Designing a nanobody against HapK

HapK is a REDY-like protein from Actinomycetes.

Target sequence, possibly a single domain: MAVSAINMFRLRPGVDAADFESFSAELDRPTCLQFDVVLDFNVYLVDDGDPAHPHVIEVMTVASWPEWEKVRDNASELRPVVSRFDELVEPGSVTTYLTRHSLLPQEI

Starting nanobody: QVQLVESGGGLVQAGGSLRLSCAASGFTGSIIATYWYRQAPGKEREWVAAIFSRNGRTRYADSVKGRFTISRDNAKNTVYLQMNSLKPEDTAVYYCNVFSIVGDDDWARYWGQGTQVTVSA

Here is the predicted structure of the unmutated complex.
Amino acid sequence: MAVSAINMFRLRPGVDAADFESFSAELDRPTCLQFDVVLDFNVYLVDDGDPAHPHVIEVMTVASWPEWEKVRDNASELRPVVSRFDELVEPGSVTTYLTRHSLLPQEI
Amino acid sequence: QVQLVESGGGLVQAGGSLRLSCAASGFTGSIIATYWYRQAPGKEREWVAAIFSRNGRTRYADSVKGRFTISRDNAKNTVYLQMNSLKPEDTAVYYCNVFSIVGDDDWARYWGQGTQVTVSA
């Protein structure tokens, strides 16, 4: 069953949104999207000005969470991604929710 | 050495078609994705299309969806951009870009020299 992983986190002091956007567009998203199990990968910058809120929200949708875990844990292509993520993202700030899409119709 | 050679640009009337080619050679790492970008005079370079090497998935900028098709010939190590229904606003230098993993914790993006596409009204 498809799973949407919602990751929320803060950037390290001195890292701006443009640095993370470049990482996302040039390295992270292309590397992940090459795998069939990854259906979609979108990145949102939090712009509400609340200092307690995360800076970035990522939504990665995968066809199978167990299959994604196998890819994630074994693909050497992800090592530069993990390394760069660690340079940009505040340690201990990542919160992850594993979710499923609600399929009930929405009207009004 | 890594080389990317674009070809297929030229002058065409609006409504016409062109096919661009990007031939890649000299890669020692894994190619993850190949892209087309374009840059019109006085404008910033913009992304046009992408194809992923592992799964063949394609992505397009909204401005070209339905008119342009990116494809790959693995035997020739060449990526194509088929451009149909061309408009004057498609006039630009088109660049091939390859994203490659080149070793442990290393990655690179390589650019071709560009090929001019000019679409007359």
């Amino acid at each position: 069953m498809a799973v949407s992983a919602i990751n929320m986190f803060r950037l390290r002091p001195g890292v701006d949104a443009a640095d993370f956007e470049s990482f996302s567009a040039e390295l992270d998203r292309p590397t992940c999207l090459q795998f069939d199990v990854v259906l979609d990968f979108n990145v949102y910058l939090v712009d509400d000005g609340d200092p307690a809120h995360p800076h970035v929200i990522e939504v990665m949708t995968v066809a199978s969470w167990p299959e994604w875990e196998k890819v994630r844990d074994n693909a050497s292509e992800l090592r530069p991604v993990v390394s760069r993520f660690d340079e940009l993202v505040e340690p201990g700030s990542v919160t992850t929710y594993l979710t499923r899409h609600s399929l009930l119709p929405q009207e009004i | 050495q890594v080389q990317l050679v674009e070809s297929g640009g030229g002058l065409v009337q609006a409504g016409g078609s062109l096919r661009l080619s990007c031939a890649a050679s000299g890669f020692t790492g894994s190619i993850i994705a190949t892209y087309w970008y374009r840059q019109a005079p006085g404008k910033e370079r913009e992304w046009v299309a992408a194809i992923f090497s592992r799964n063949g998935r394609t992505r397009y900028a909204d401005s070209v969806k339905g008119r342009f098709t990116i494809s790959r010939d693995n035997a020739k190590n060449t990526v194509y951009l088929q451009m149909n229904s061309l408009k004057p606003e498609d006039t630009a230098v088109y660049y091939c870009n390859v994203f490659s993993i080149v070793g442990d914790d290393d990655w690179a993006r390589y650019w071709g020299q560009g090929t001019q596409v000019t679409v007359s009204a």

Both chains are numbered sequentially, without an antibody numbering scheme. The site on HapK comprises a helical stretch from Ala25 to Gln34, the loop and strand that follow to Asp40, and a second helical patch around Glu77 and Pro80. All structures, and all gains, losses and ties in binding, are computed rather than measured. Each mutant is built on the incumbent, the best design so far, and compared with it.

D105T alters CDR3, where the aspartate only grazes the target's Arg79 and Pro80. If it is applied, predicted binding stays flat. Threonine grazes the same pair, suggesting that the charge matters little here. The starting design stays.

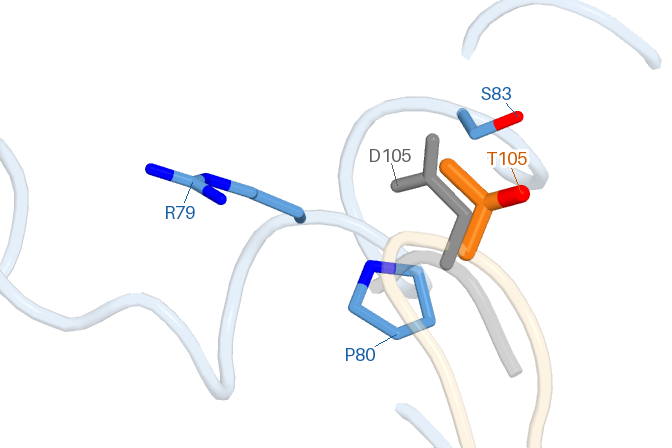
D105T near target Arg79, Pro80 and Ser83, with the old side chain gray, the new one orange and target residues blue. Each close-up shows one of several predicted models, with close polar atoms joined by dashes; only those that persist from model to model count as bonds in the text.

I32V+F99R+D105E changes Ile32 in CDR1, which rests on the target's Gln34 and Glu77, Phe99 in CDR3, which covers its Leu27 and Pro30, and the peripheral Asp105. The mutant is predicted to hold on far more loosely than the incumbent and is dropped. No reliable complex emerges. Arginine facing a nonpolar patch is a plausible culprit, though no change is isolated.

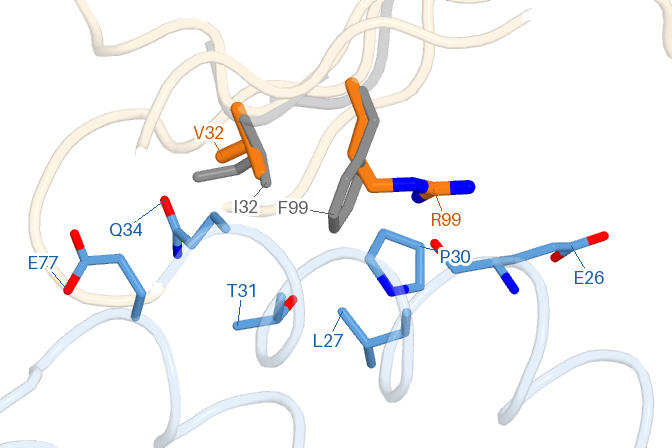
F99R and I32V laid onto the earlier pose, near target Leu27, Pro30, Gln34 and Glu77.

D104V replaces a CDR3 aspartate that forms a salt bridge with the target's Arg79. The modelled complex binds about as tightly as the incumbent, which stays. Valine merely brushes Arg79, and the binder's Asn55 loses a backbone contact with target Leu33. The salt bridge seems dispensable, perhaps because water competes for both charges.

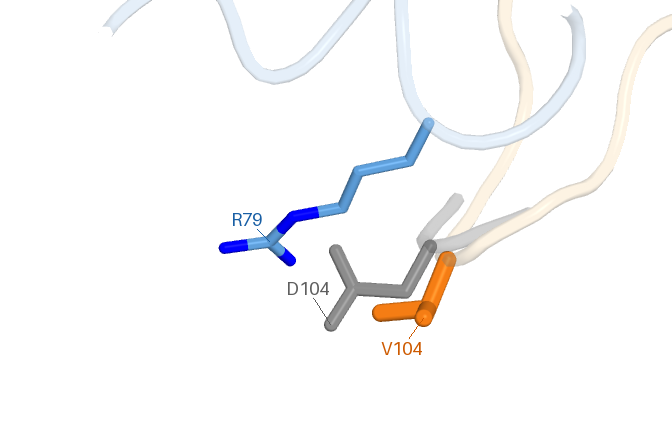
D104V beside target Arg79.

F52K+R57H+R59K falls in CDR2. Phe52 lies against the target's Pro30, Leu33 and Gln34, Arg57 hydrogen-bonds to the backbone of its Leu33 and Val38, and Arg59 skims its Leu33 and Leu39. Should these changes be adopted, the target is expected to be held far more weakly, so they are discarded. The binder's placement becomes uncertain. Lysine may suit the nonpolar surface poorly and histidine may lack arginine's reach, but the effects cannot be separated.

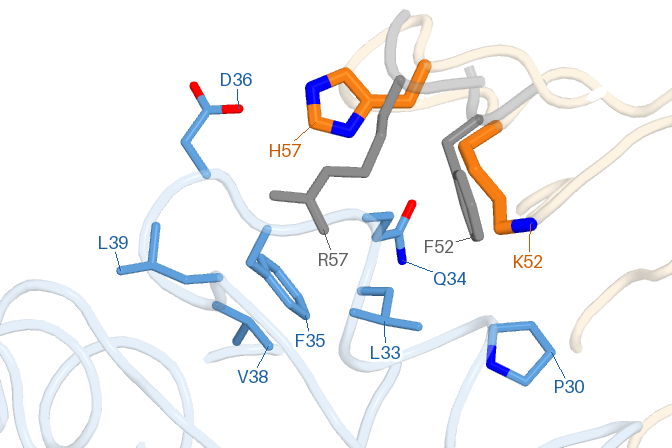
R57H and F52K near target Pro30, Leu33, Gln34 and Val38.

R54M+F99M+W107L spans two loops. Arg54 in CDR2 lies along the target's Gln34 and Phe35 and pairs with its Glu77, while Phe99 and Trp107 in CDR3 both meet its Leu27. For this mutant, predicted association is strongly disfavored, and the incumbent stands. No dependable binding geometry appears. A salt bridge and two aromatic side chains go at once, so none can be singled out.

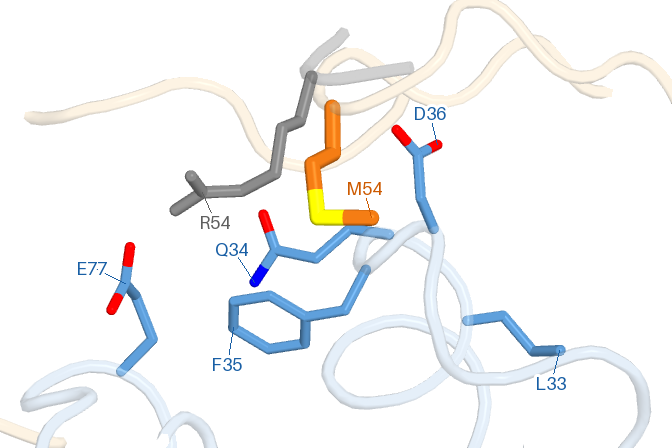
R54M laid onto the earlier pose, near target Gln34, Phe35 and Glu77.

Y35F removes the hydroxyl from a CDR1 tyrosine that hardly reaches the target's Pro30. With it applied, predicted binding goes up, and this mutant becomes the incumbent. The ring now sits against Pro30, probably because no polar group has to be accommodated beside the proline. The binder's Arg59, Trp107 and Arg109 gain contacts with target Leu33, Glu26 and Ala25 respectively, while its Asn55 loses some.

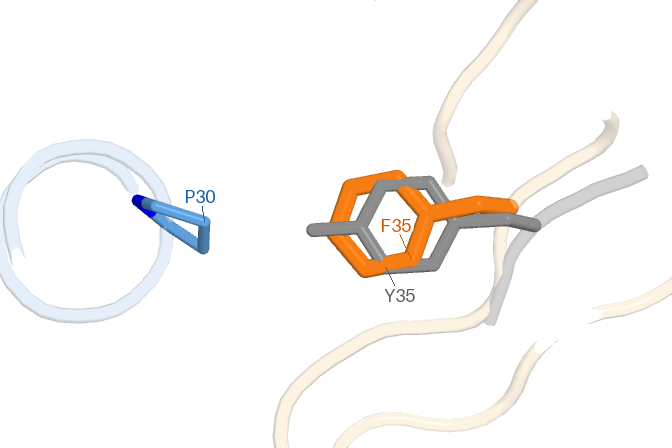
Y35F beside target Pro30.

F99L changes the CDR3 ring that now touches the target's Leu27, Pro30 and Thr31. Afterward, the binder is predicted to hold on more tightly, and the change joins Y35F in the incumbent. Leucine keeps Leu27 and Pro30, while the binder's Ile32, Asn55 and Ile101 gain contact with target Glu77, Gln34 and Pro80 respectively. A smaller nonpolar side chain may let its neighbors settle closer.

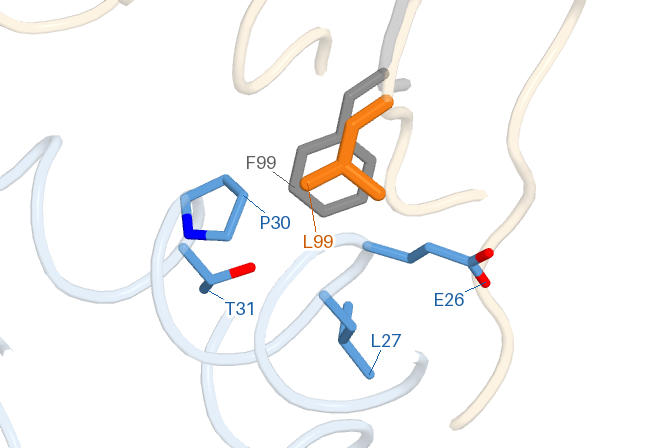
F99L among target Glu26, Leu27, Pro30 and Thr31.

W107M replaces the CDR3 tryptophan lying across the target's Glu26 and Leu27. The computed complex binds much less tightly than the incumbent and is set aside. Methionine keeps Leu27 and reaches Glu77 and Pro80, but the binder's Ile32, Leu99 and Ile101 each lose a contact. The broad, rigid indole may brace this nonpolar cluster in a way a flexible chain cannot.

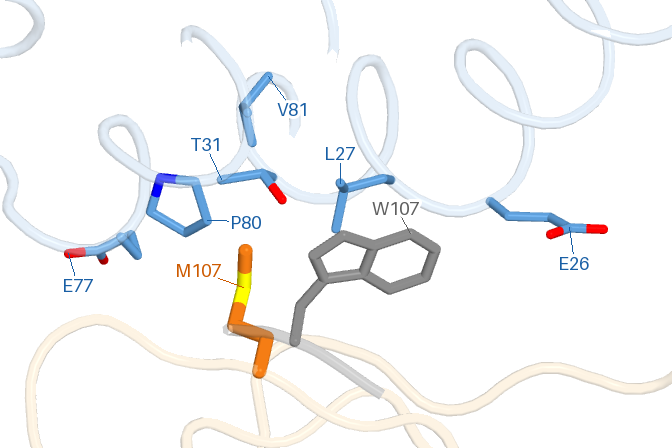
W107M near target Glu26, Leu27, Glu77 and Pro80.

D105T returns on the current incumbent, where Asp105 leans on the target's Arg79. Should it be adopted, the target is predicted to be held about equally tightly, so it is not kept. Threonine touches Ser83 instead, apparently trading one minor contact for another.

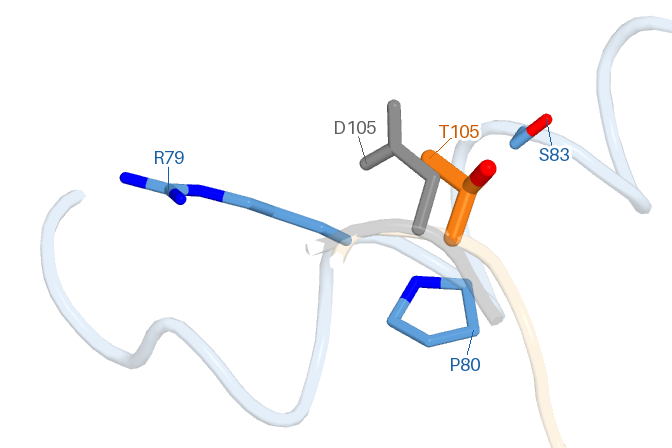
D105T near target Arg79, Pro80 and Ser83.

F52S removes the CDR2 ring covering the target's Pro30, Leu33 and Gln34. Predicted association is on par with the incumbent, which remains. Serine touches only Gln34. The binder's Ile32 picks up target Thr31, and its Arg109 loses the bond to Ala25. These contacts do not readily explain why losing the ring costs so little.

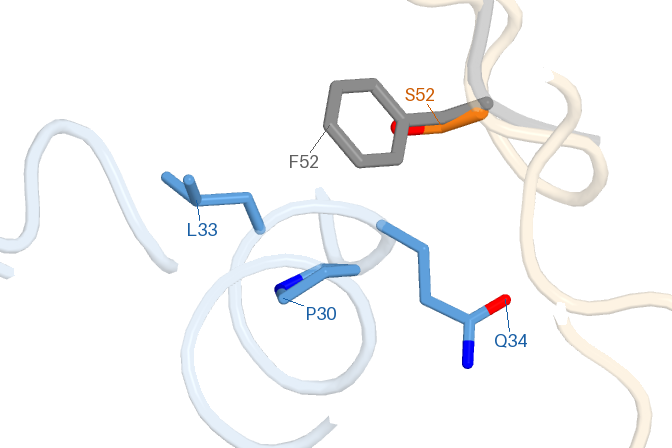
F52S near target Pro30, Leu33 and Gln34.

D104I changes an aspartate that now only skirts the target's Ser76, Arg79 and Pro80. If it is applied, computed binding stays level, and the incumbent is unchanged. Isoleucine finds no lasting partner, and the binder's Arg109 again lets go of Ala25. As with valine, the position appears to contribute little.

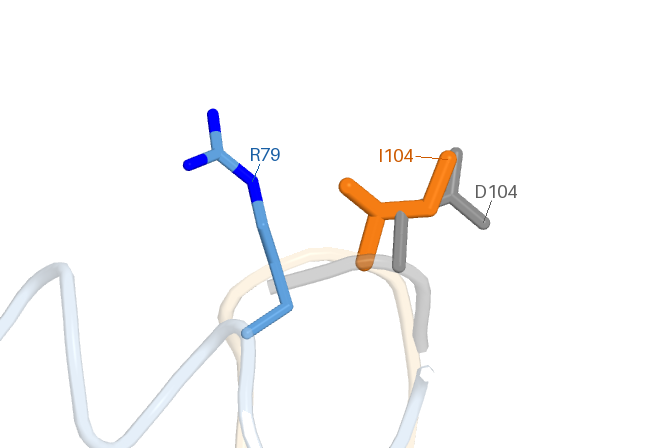
D104I near target Arg79.

R109N shortens a CDR3 arginine that lies along the target's Glu26 and hydrogen-bonds to the backbone of Ala25 and Glu26. The mutant's predicted hold is much looser than the incumbent's, and it is dropped. Asparagine scarcely reaches Glu26. The binder's Trp107 also leaves Glu26 and its Arg59 leaves Leu33, despite a few new contacts elsewhere. Arginine's length and charge probably anchor this acidic edge.

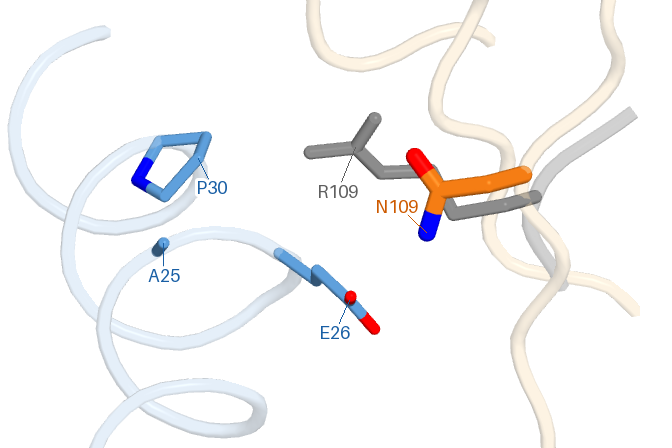
R109N near target Ala25, Glu26 and Pro30.

W107V puts valine in place of the tryptophan on the target's Glu26 and Leu27. The complex is predicted to bind far less tightly, so tryptophan stays. The binder has no convincing placement. Together with the methionine result, this suggests that nonpolar character is insufficient here without a large, flat surface.

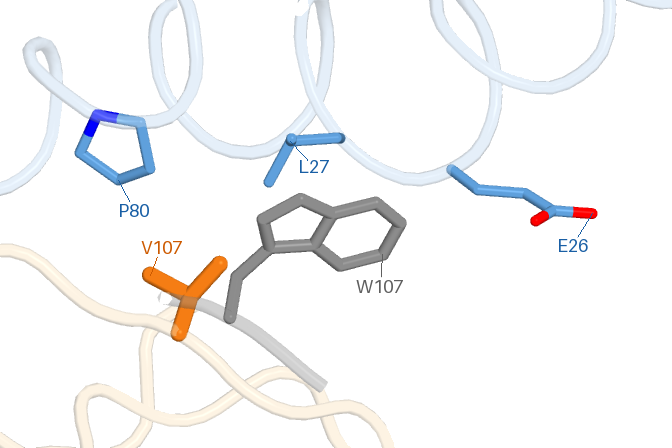
W107V near target Glu26, Leu27 and Pro80.

L99W enlarges the leucine resting on the target's Leu27 and Pro30. Should it be adopted, the target is expected to be held far more weakly, and leucine is retained. No trustworthy complex forms in the model. Leucine outperforms phenylalanine and, by a wide margin, tryptophan, so space here is probably tight.

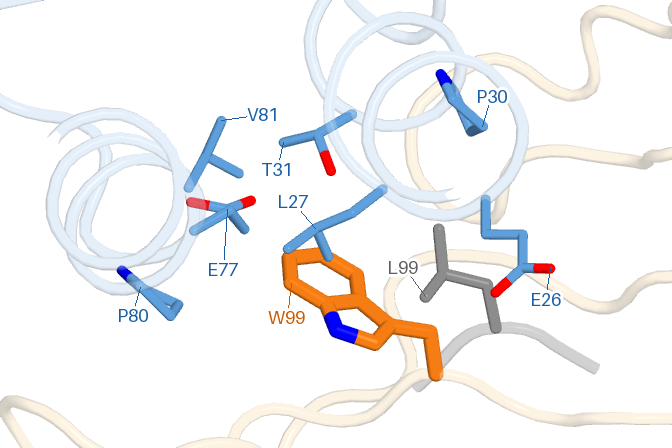
L99W among target Leu27, Pro30, Thr31, Glu77 and Pro80.

F52I revisits the ring on the target's Pro30, Leu33 and Gln34. Predicted association is disfavored relative to the incumbent, which stands. Isoleucine keeps Pro30 and Gln34 but misses Leu33. The binder's Ile32 trades target Glu77 for Pro30, while its Arg59 and Ile101 lose Leu33 and Pro80. Since serine is tolerated, awkward branched bulk is a likelier cause than loss of the ring.

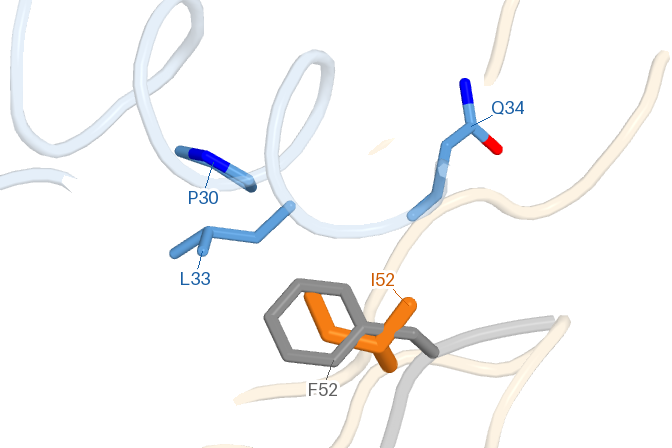
F52I near target Pro30, Leu33 and Gln34.

F52W+G103S+D105T changes that same ring, along with Gly103 in CDR3, which has no steady partner, and Asp105, which leans on the target's Arg79. If they are applied, predicted binding rises, and all three enter the incumbent. Tryptophan keeps the contacts with Pro30, Leu33 and Gln34 and adds a hydrogen bond to the Pro30 backbone, while Ser103 and Thr105 only brush Pro80. That bond is a plausible source of the gain, and D105T alone is neutral, but the roles of F52W and G103S are not separated.

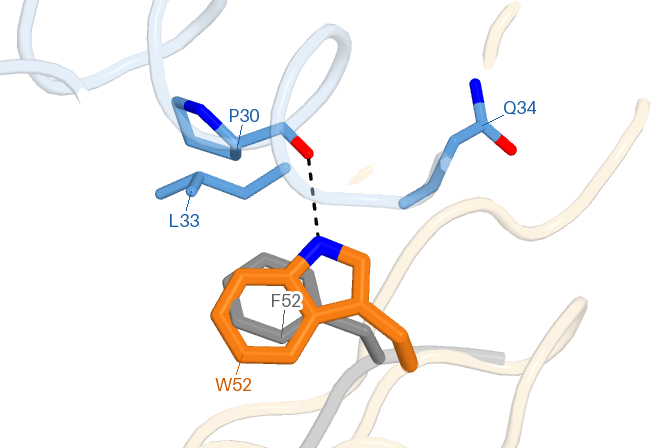
F52W against target Pro30, Leu33 and Gln34.

N55H+R57T+T105D alters Asn55 in CDR2, hydrogen-bonded to the target's Asp36 and Gln34 backbone, Arg57, bonded to the backbone of its Leu33 and Val38, and Thr105, near its Pro80. The mutant is predicted to hold on far more loosely and is discarded. Histidine only grazes Gln34. Thr57 takes over Asn55's bonds and Arg59 takes over Arg57's, but the binder's Ile32 and Arg54 lose packing contacts. Asp105 bonds to target Ser83 yet approaches the like-charged Glu87. The rearranged CDR2 network may be the main cost, as aspartate and threonine at 105 tie earlier.

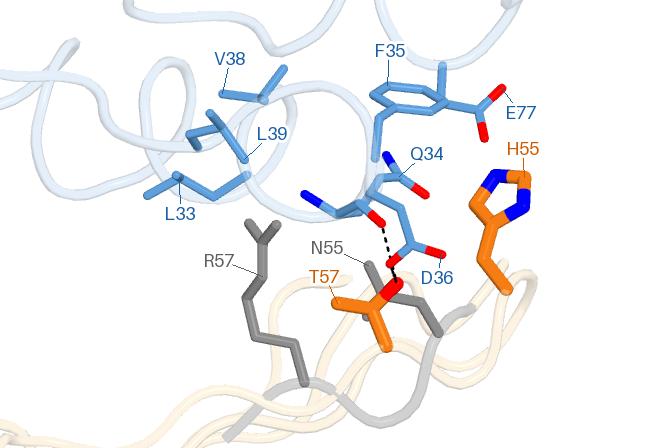
R57T and N55H near target Leu33, Gln34, Asp36 and Val38.

The best design carries Y35F+F52W+F99L+G103S+D105T. It has a confidently modelled interface and is predicted to bind far better than the start.

Final sequence: QVQLVESGGGLVQAGGSLRLSCAASGFTGSIIATFWYRQAPGKEREWVAAIWSRNGRTRYADSVKGRFTISRDNAKNTVYLQMNSLKPEDTAVYYCNVLSIVSDTDWARYWGQGTQVTVSA

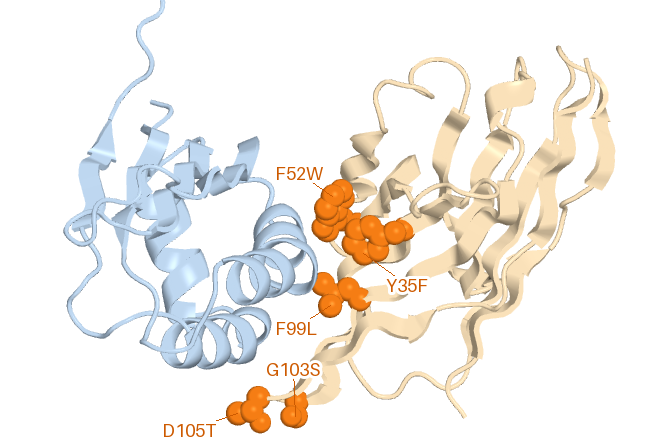
The final complex, with the target pale blue, the binder pale orange and side chains that differ from the start as orange spheres.

The predictions favor well-fitted nonpolar cover for the target's Leu27 and Pro30: phenylalanine rather than tyrosine at binder position 35, leucine at 99 and tryptophan at 107, with Ile32 and Ile101 reaching toward the second helical patch. Tryptophan at 52 offers both packing and a backbone hydrogen bond, although it is tested only alongside other changes.

Around that core, the predictions favor polar side chains that meet the target's backbone and acidic residues. The clearest is Arg109 at Glu26. In CDR2, Arg54 pairs with Glu77, Asn55 bonds to Gln34 and Asp36, Arg57 to Leu33 and Val38, and Arg59 pairs with Asp40, though none of these four is changed alone. Binder positions 104 and 105 tolerate the single changes tried. The choices to avoid, by these predictions, are tryptophan at 99, smaller side chains at 107, asparagine at 109, isoleucine at 52 and replacing several of the CDR2 polar residues at once.